Researcher: How can a binder grip a surface where greasy strand residues lie beside charged loops, covering the former without stranding the latter away from water? That is the problem posed by this sulfur carrier protein from Streptoalloteichus.

The target sequence is: MRVRVNGEDREFAEAATVADVLVAFGTPAAGVAVAMDGDVVPRGVWQSTPLRDGATVEVLTAVQGG

The starting minibinder, of 86 residues, is: SALARALRGASPELRRMTFSFLRWARFEIAALAGAEEIDKEAVDDFIGAVKAARQYLVRRMTPEQRRALDPRFDEVIRRLREIKAQ

This is the structural model for those sequences.
Amino acid sequence: MRVRVNGEDREFAEAATVADVLVAFGTPAAGVAVAMDGDVVPRGVWQSTPLRDGATVEVLTAVQGG
Amino acid sequence: SALARALRGASPELRRMTFSFLRWARFEIAALAGAEEIDKEAVDDFIGAVKAARQYLVRRMTPEQRRALDPRFDEVIRRLREIKAQ
């Protein structure tokens, strides 16, 4: 299954979830927002939200500094 | 609204994401404010997520669009800080 994450195409297993994207990208535990195909995915459902083939996922973190 | 007018020139994707996030922020604030016990760690986590979304959105906006968006995010952060202080 192919998913575009932060502008880069990546391959994931058919049963992969939003949580699997965050693990693959080493995302910080706090201060993160996620959107899939323009819709916010709340933290409480990251582990239960399946990726869709061809989806665009934005993993949003604040950039330190200035 | 002023925000909807300012975003007419933005891409459909940017508009969708902006309103999806603001709608979700309103629902989350209501849920946090209505809870019997305030989960301060959850509030802090959400403040961080809001800041991340704001940074992402404003980088893709014109100065006019930022001026329309900024008050919305300022209010979200203010409300979350008030909830945390209870």
């Amino acid at each position: 299954m192919r998913v575009r994450v932060n502008g880069e195409d990546r391959e994931f297993a058919e049963a992969a979830t939003v949580a699997d994207v965050l693990v693959a990208f080493g995302t910080p535990a706090a201060g993160v927002a996620v959107a899939m195909d323009g819709d916010v995915v709340p933290r409480g459902v990251w582990q239960s939200t399946p990726l869709r083939d061809g989806a665009t996922v934005e993993v949003l973190t604040a950039v330190q500094g200035g | 609204s002023a925000l909807a007018r300012a975003l007419r020139g933005a891409s459909p994707e940017l508009r969708r994401m902006t309103f999806s996030f603001l709608r979700w922020a309103r629902f989350e604030i209501a849920a946090l404010a209505g809870a019997e016990e305030i989960d301060k760690e959850a509030v802090d986590d959400f403040i961080g997520a809001v800041k991340a979304a704001r940074q992402y959105l404003v980088r893709r906006m014109t100065p006019e669009q930022r001026r329309a968006l900024d008050p919305r995010f300022d209010e979200v952060i203010r409300r979350l800080r008030e909830i945390k202080a209870q």

Modeller: Every structure and binding effect here is computed, not measured. Each round makes swaps in the binder and is judged against the best design so far, the reference. I mark target residues as such; all others are the binder's.

Researcher: S20 in helix 2 hydrogen-bonds to target V40's backbone. In helix 3, A49 meets target V32, and Y56 covers target E58 and L60. Would S20D, A49N and Y56L make the binder better?

Modeller: Probably not; it looks far worse, and no reliable bound arrangement emerges. An added acid near target D39 may be unwelcome, but the swaps cannot be separated.

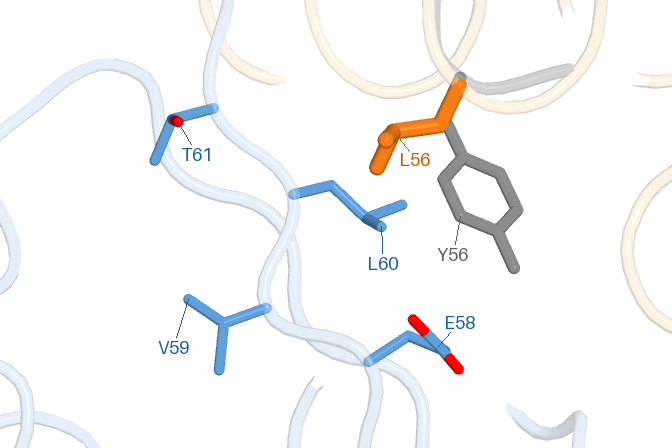
Y56L overlaid on the reference pose, with the old side chain gray, the new one orange, and target E58, L60 and T61 blue. Each close-up shows one of several predicted models, with close polar atoms joined by dashes; the text follows the consensus of the predictions, so the two can differ.

Researcher: M17 in helix 2 only grazes target A35, G38 and E58. Does M17F make this binder stickier?

Modeller: No, it is predicted to be less sticky. The ring reaches target A35, V40 and L60, a seemingly suitable hydrophobic patch, so its contacts don't explain the decline.

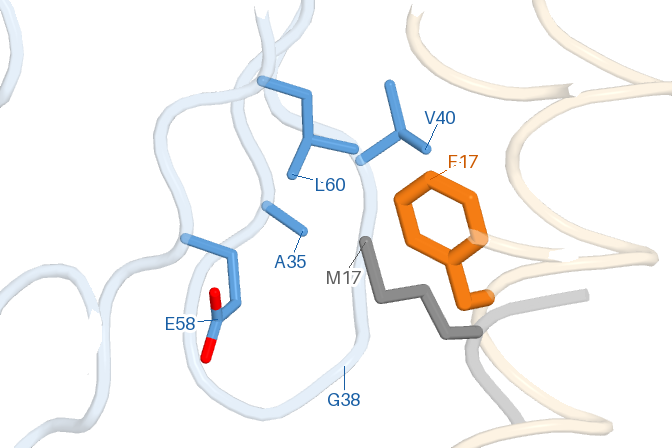
M17F beside target A35, G38, V40, E58 and L60.

Researcher: Near M17, both S20 and F21 engage target V40. With M17I, S20T and F21Y, is binding tightened or loosened?

Modeller: Greatly loosened, by the prediction, which cannot place the binder with confidence. Isoleucine and threonine branch close to the backbone and may strain helix 2, though any of the swaps could be responsible.

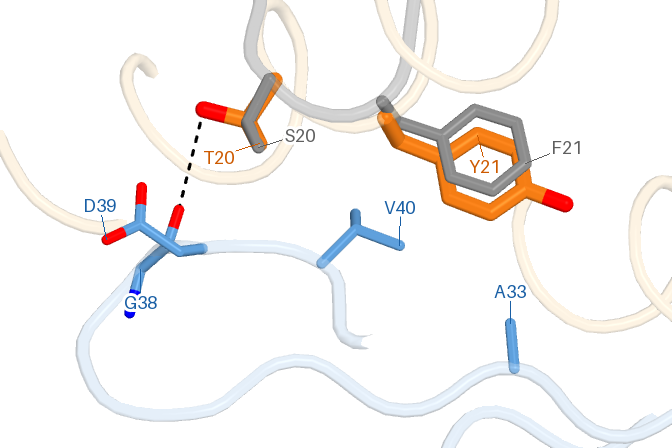
S20T and F21Y near target A33, G38, D39 and V40.

Researcher: D45 in helix 3 hydrogen-bonds to target G31's backbone and forms a salt bridge with target R43. Consider D45P. Does it raise, lower, or preserve binding?

Modeller: It lowers predicted binding. Proline merely brushes target G31. Losing the carboxylate's polar interactions is the likely cost.

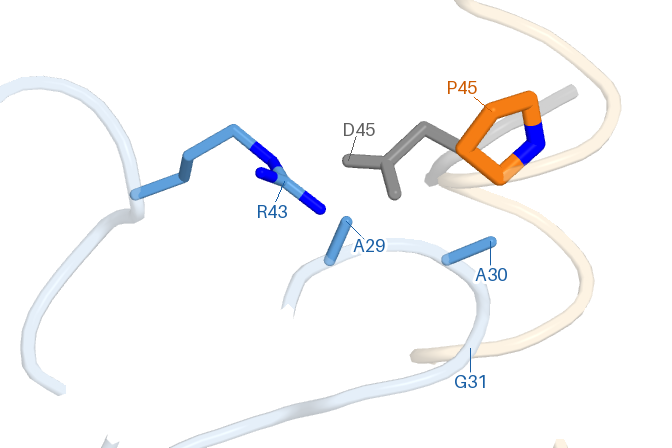
D45P near target A30, G31 and R43.

Researcher: F21 rests against target V40. Would F21Y alone make the binder better?

Modeller: Probably not; it looks far worse. Tyrosine contacts target A33 and V40, perhaps burying its hydroxyl among nonpolar side chains without a hydrogen-bond partner.

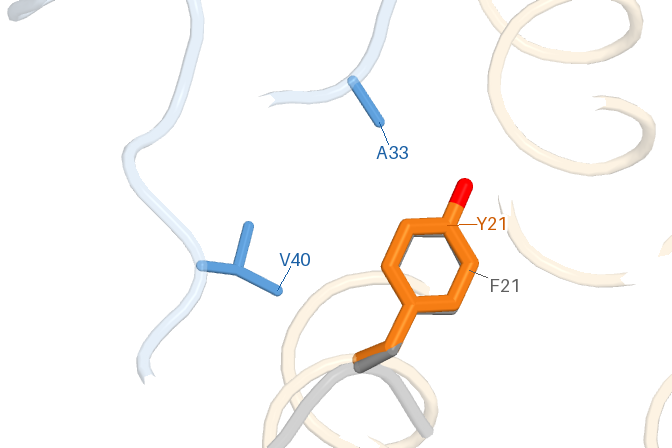
F21Y beside target A33 and V40.

Researcher: E13 in helix 2 has no lasting target contact. Does E13Y make this binder stickier?

Modeller: Yes, stickier in the prediction, and this becomes the reference. Tyrosine lies against target D37 and G38. It plausibly helps by covering that loop while removing a negative charge near an acidic surface.

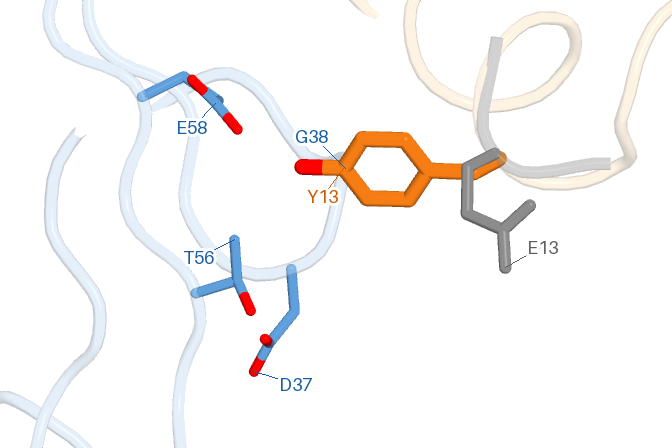
E13Y near target D37, G38, T56 and E58.

Researcher: In helix 2, W24 covers target V40 and P42, and E28 skims that proline. A52 in helix 3 nestles against target L60, T61 and A62. With W24I, E28S and A52L, is binding tightened or loosened?

Modeller: Sharply loosened, by the look of the prediction, with no dependable placement. Losing a broad ring or crowding a snug alanine site could each contribute.

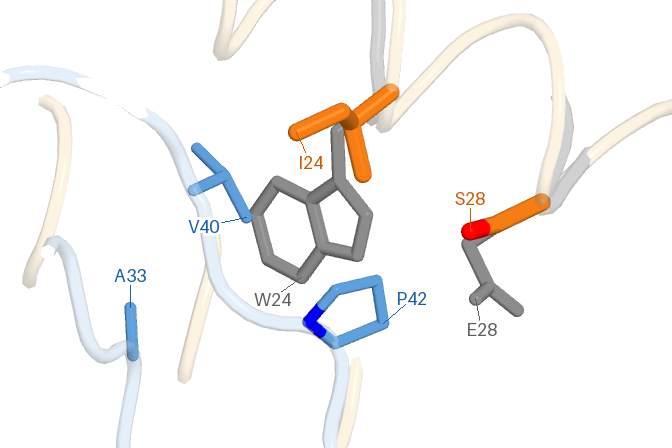
W24I and E28S overlaid on the reference pose, with target A33, V40 and P42.

Researcher: K51 in helix 3 just reaches target A62. Consider K51R. Does it raise, lower, or preserve binding?

Modeller: It roughly preserves computed binding, so the reference stays. Arginine makes the same glancing contact, probably exchanging one peripheral positive charge for another.

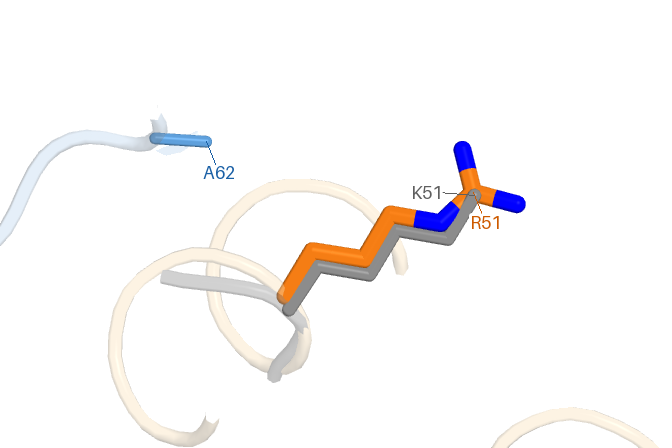
K51R beside target A62.

Researcher: M17 now contacts target G38 and E58. Q55 in helix 3 leans on target V63 and hydrogen-bonds to its backbone, while Y56 covers target E58 and L60. Would M17E, Q55M and Y56K make the binder better?

Modeller: Probably not; it looks far worse, and its position is uncertain. Glutamate might repel target E58, and methionine cannot replace glutamine's hydrogen bond, but neither effect is isolated.

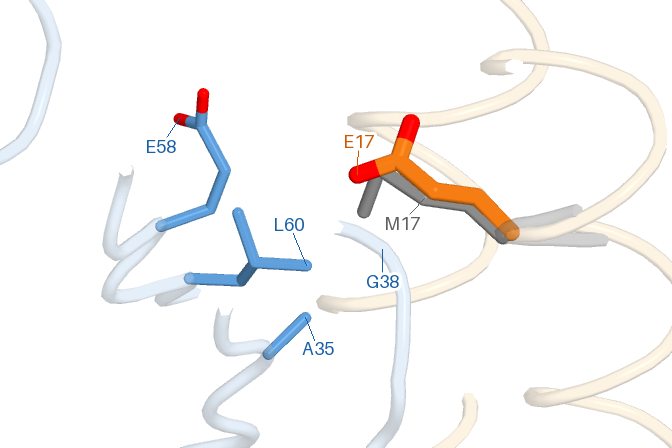
M17E overlaid on the reference pose, with target A35, G38, E58 and L60.

Researcher: F21 now meets target A33, V40 and L60. A52 sits against target L60 through A62, and Y56 against target E58 and L60. Do F21H, A52P and Y56F make this binder stickier?

Modeller: No, less sticky as modelled. P52 and F56 keep those contacts, but H21 retains only target V40. W24 gains target A33 and A49 gains target V32, while Y13 loses target D37 and Q55 its hydrogen bond. A polar histidine on greasy surface, or proline distorting helix 3, could be the cause.

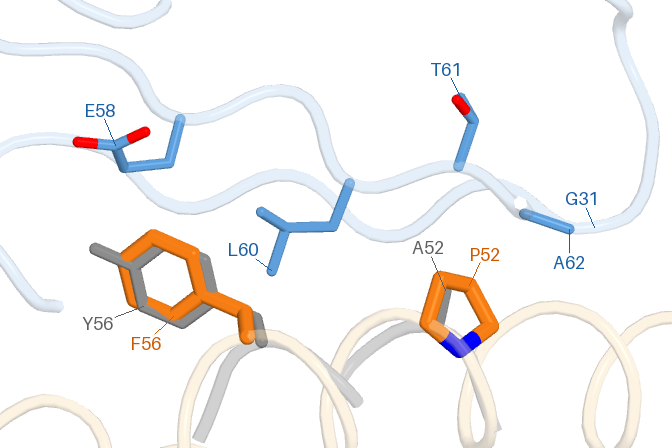
A52P and Y56F near target E58, L60, T61 and A62.

Researcher: The binder's F27 in helix 2, E37 in a loop and F46 in helix 3 all lack steady contact with the target. With F27D, E37R and F46L, is binding tightened or loosened?

Modeller: Tightened, according to the prediction, and all three enter the reference. None engages the target, although F21 gains contact with target A35. The helices may settle differently, but the contacts don't show which swap matters.

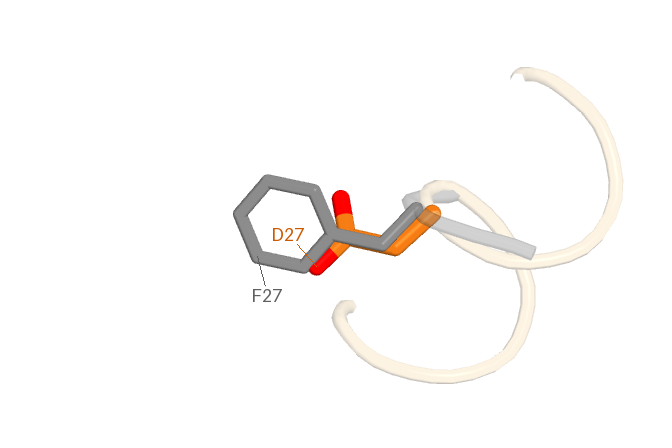
F27D, with no target residue close enough to draw.

Researcher: M17 contacts target G38 and E58, K51 now has no steady partner, and A53 in helix 3 grazes target L60. Consider M17F, K51R and A53V. Do they raise, lower, or preserve binding?

Modeller: They lower expected binding. F17 spreads over target A35, G38, V40 and L60, R51 brushes target A62, and V53 skims target A33 and L60. F21 loses target A33, A35 and L60, so the rings may compete for space.

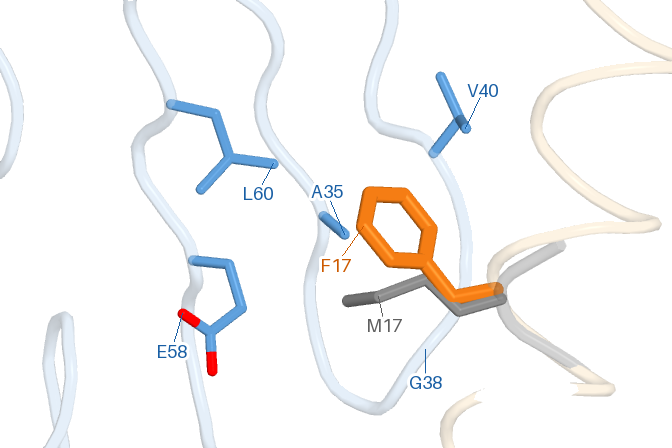
M17F among target A35, G38, V40, E58 and L60.

Researcher: Y13 covers target D37 and G38, M17 meets target G38 and E58, and A49 now touches target A33. Would Y13K, M17L and A49M make the binder better?

Modeller: Probably not; it looks far worse. K13 forms a salt bridge with target E58, L17 meets target E58 and L60, and M49 meets target V32 and A33. S20 and Y56 even gain hydrogen bonds. But F21 loses target A35 and L60, and D45 loses target A30, suggesting a shifted fit that the new contacts don't repay.

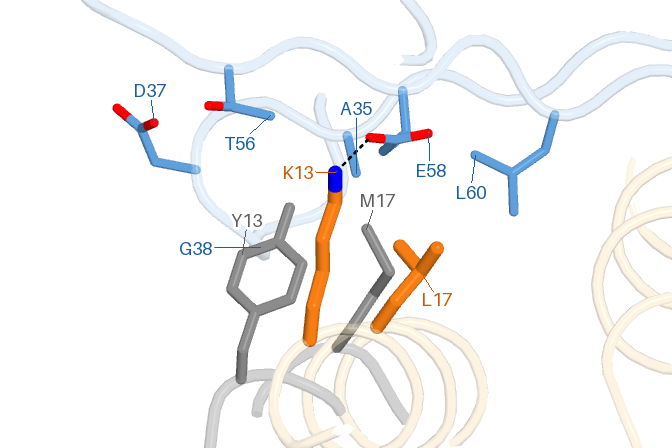
M17L and Y13K near target A35, D37, G38, E58 and L60.

Researcher: A53 scarcely reaches target L60. Does A53L make this binder stickier?

Modeller: No, it is computed to be less sticky. Leucine contacts target A33, V40 and L60, but F21 loses target A33 and A35, and M17 loses target E58. Its bulk probably displaces its neighbours.

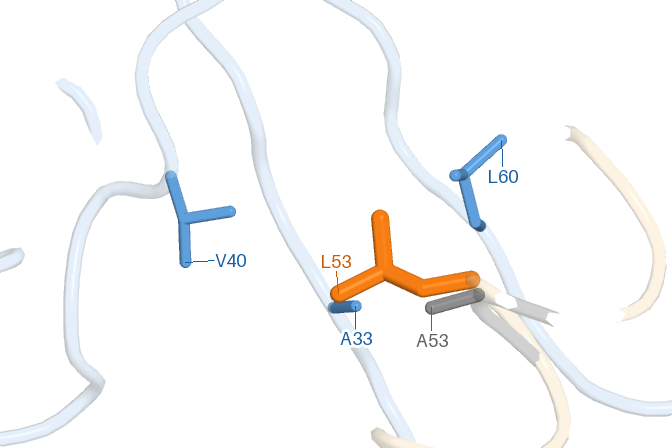
A53L beside target A33, V40 and L60.

Researcher: M17 still lies against target G38 and E58. With M17F alone in this reference, is binding tightened or loosened?

Modeller: Greatly loosened, as modelled. F17 takes up target A35 and L60, while F21 loses both, along with target A33. In these surroundings, the new ring seems to cost more than it supplies.

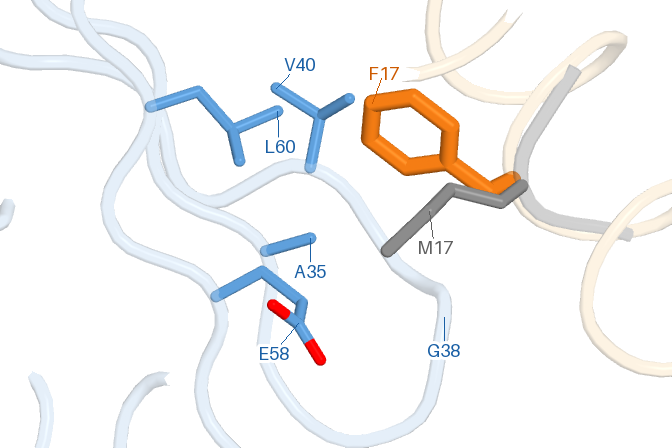
M17F with target A35, G38, V40, E58 and L60.

Researcher: M17 has those same contacts, A53 grazes target L60, and F73 in helix 4 has no lasting target contact. Consider M17F, A53V and F73T. Do they raise, lower, or preserve binding?

Modeller: They raise predicted binding, giving a new reference. F17 covers target A35, G38 and V40, and V53 rests on target L60, although F21 loses its close fit with target A33, A35 and V40. The earlier variant pairing M17F with A53V carried K51R and kept F73. Since K51R alone looks neutral, F73T may let the binder accommodate the pair, but it is never tested alone.

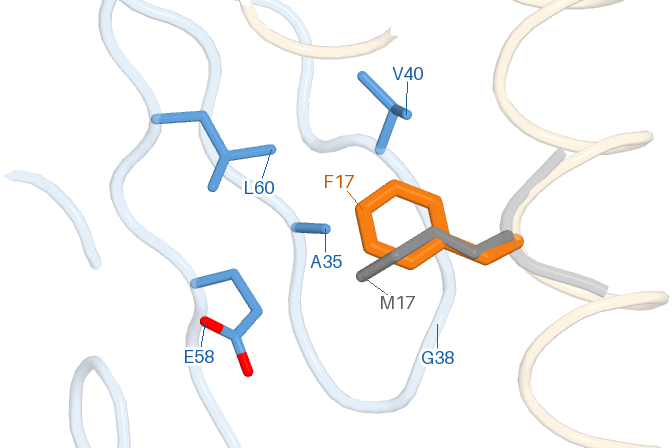
M17F alongside target A35, G38, V40, E58 and L60.

Researcher: R16 in helix 2 hydrogen-bonds to target D37's backbone, lies on target G38 and pairs with target D39. D45 holds target G31 and R43, and G48 in helix 3 skims target G31 and A62. Would R16P, D45V and G48E make the binder better?

Modeller: Probably not; it looks far worse. P16 only brushes target G38, V45 meets target A30, and E48 meets target G31. The lost salt bridges and hydrogen bonds probably matter, and proline may also disturb helix 2.

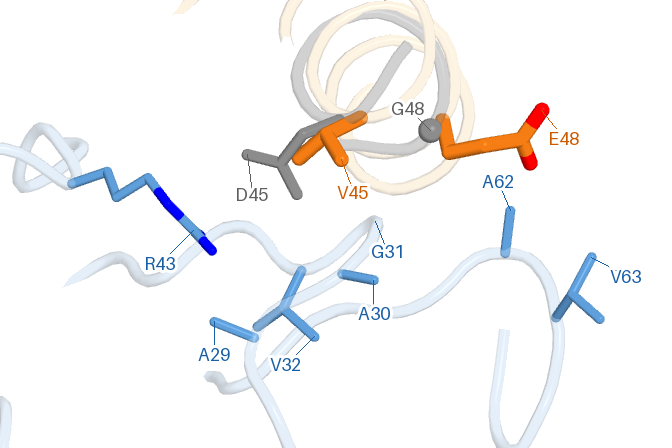
D45V and G48E near target A30, G31, R43 and A62.

Researcher: F21 now only grazes target V40, D45 still holds target G31 and R43, and K51 lacks a steady partner. Do F21I, D45T and K51G make this binder stickier?

Modeller: No, far less sticky in the prediction. I21 settles against target V40 as F17 loses it, T45 merely skims target A30, G31 and R43, and G51 makes no lasting contact. Losing the aspartate is a plausible cause, though altered packing or a helix loosened by glycine could contribute.

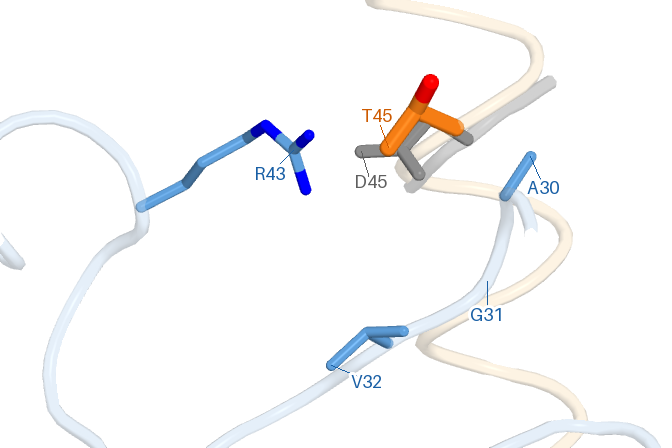
D45T near target A30, G31, V32 and R43.

Researcher: Which design comes out best overall?

Modeller: The one carrying E13Y, M17F, F27D, E37R, F46L, A53V and F73T. It is predicted to bind far better than the start, with a confidently modelled interface.

Its sequence is: SALARALRGASPYLRRFTFSFLRWARDEIAALAGAERIDKEAVDDLIGAVKAVRQYLVRRMTPEQRRALDPRTDEVIRRLREIKAQ

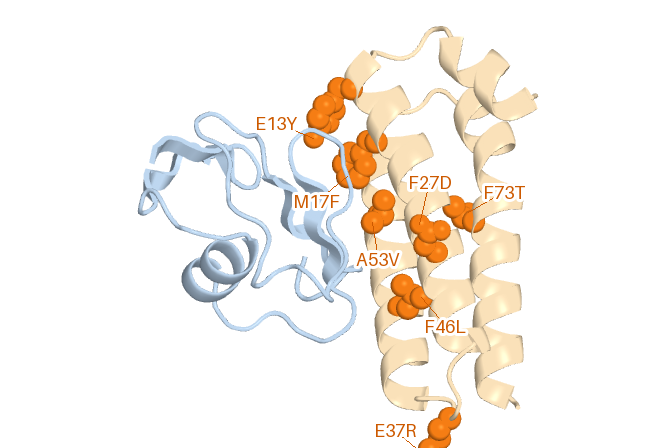
The final complex, with the target pale blue, the binder pale orange, and side chains that differ from the start as orange spheres.

Researcher: What does this target want from a binder?

Modeller: The predictions favor a fitted hydrophobic centre flanked by matched charges. R16 pairs with target D39 and D45 with target R43, and both also hydrogen-bond to loop backbone. Polar S20 and Q55 bond to the backbone of target V40 and V63, respectively. Aromatic rings supply cover: Y13 over target D37 and G38, W24 over target V40 and P42, and Y56 over target E58 and L60. Small A49 and A52 suit the close approaches. Several of these positions change only in groups, so their individual needs are less certain.

In the centre, positions 17, 21 and 53 are best chosen together, along with residues away from the interface: F17 is favored only in the company of V53 and T73. The predictions argue against polar rings at 21, leucine at 53, prolines in the contact helices and giving up the salt bridges. They also discourage adding bulk just to gain contacts, since a larger side chain may take them from a neighbour.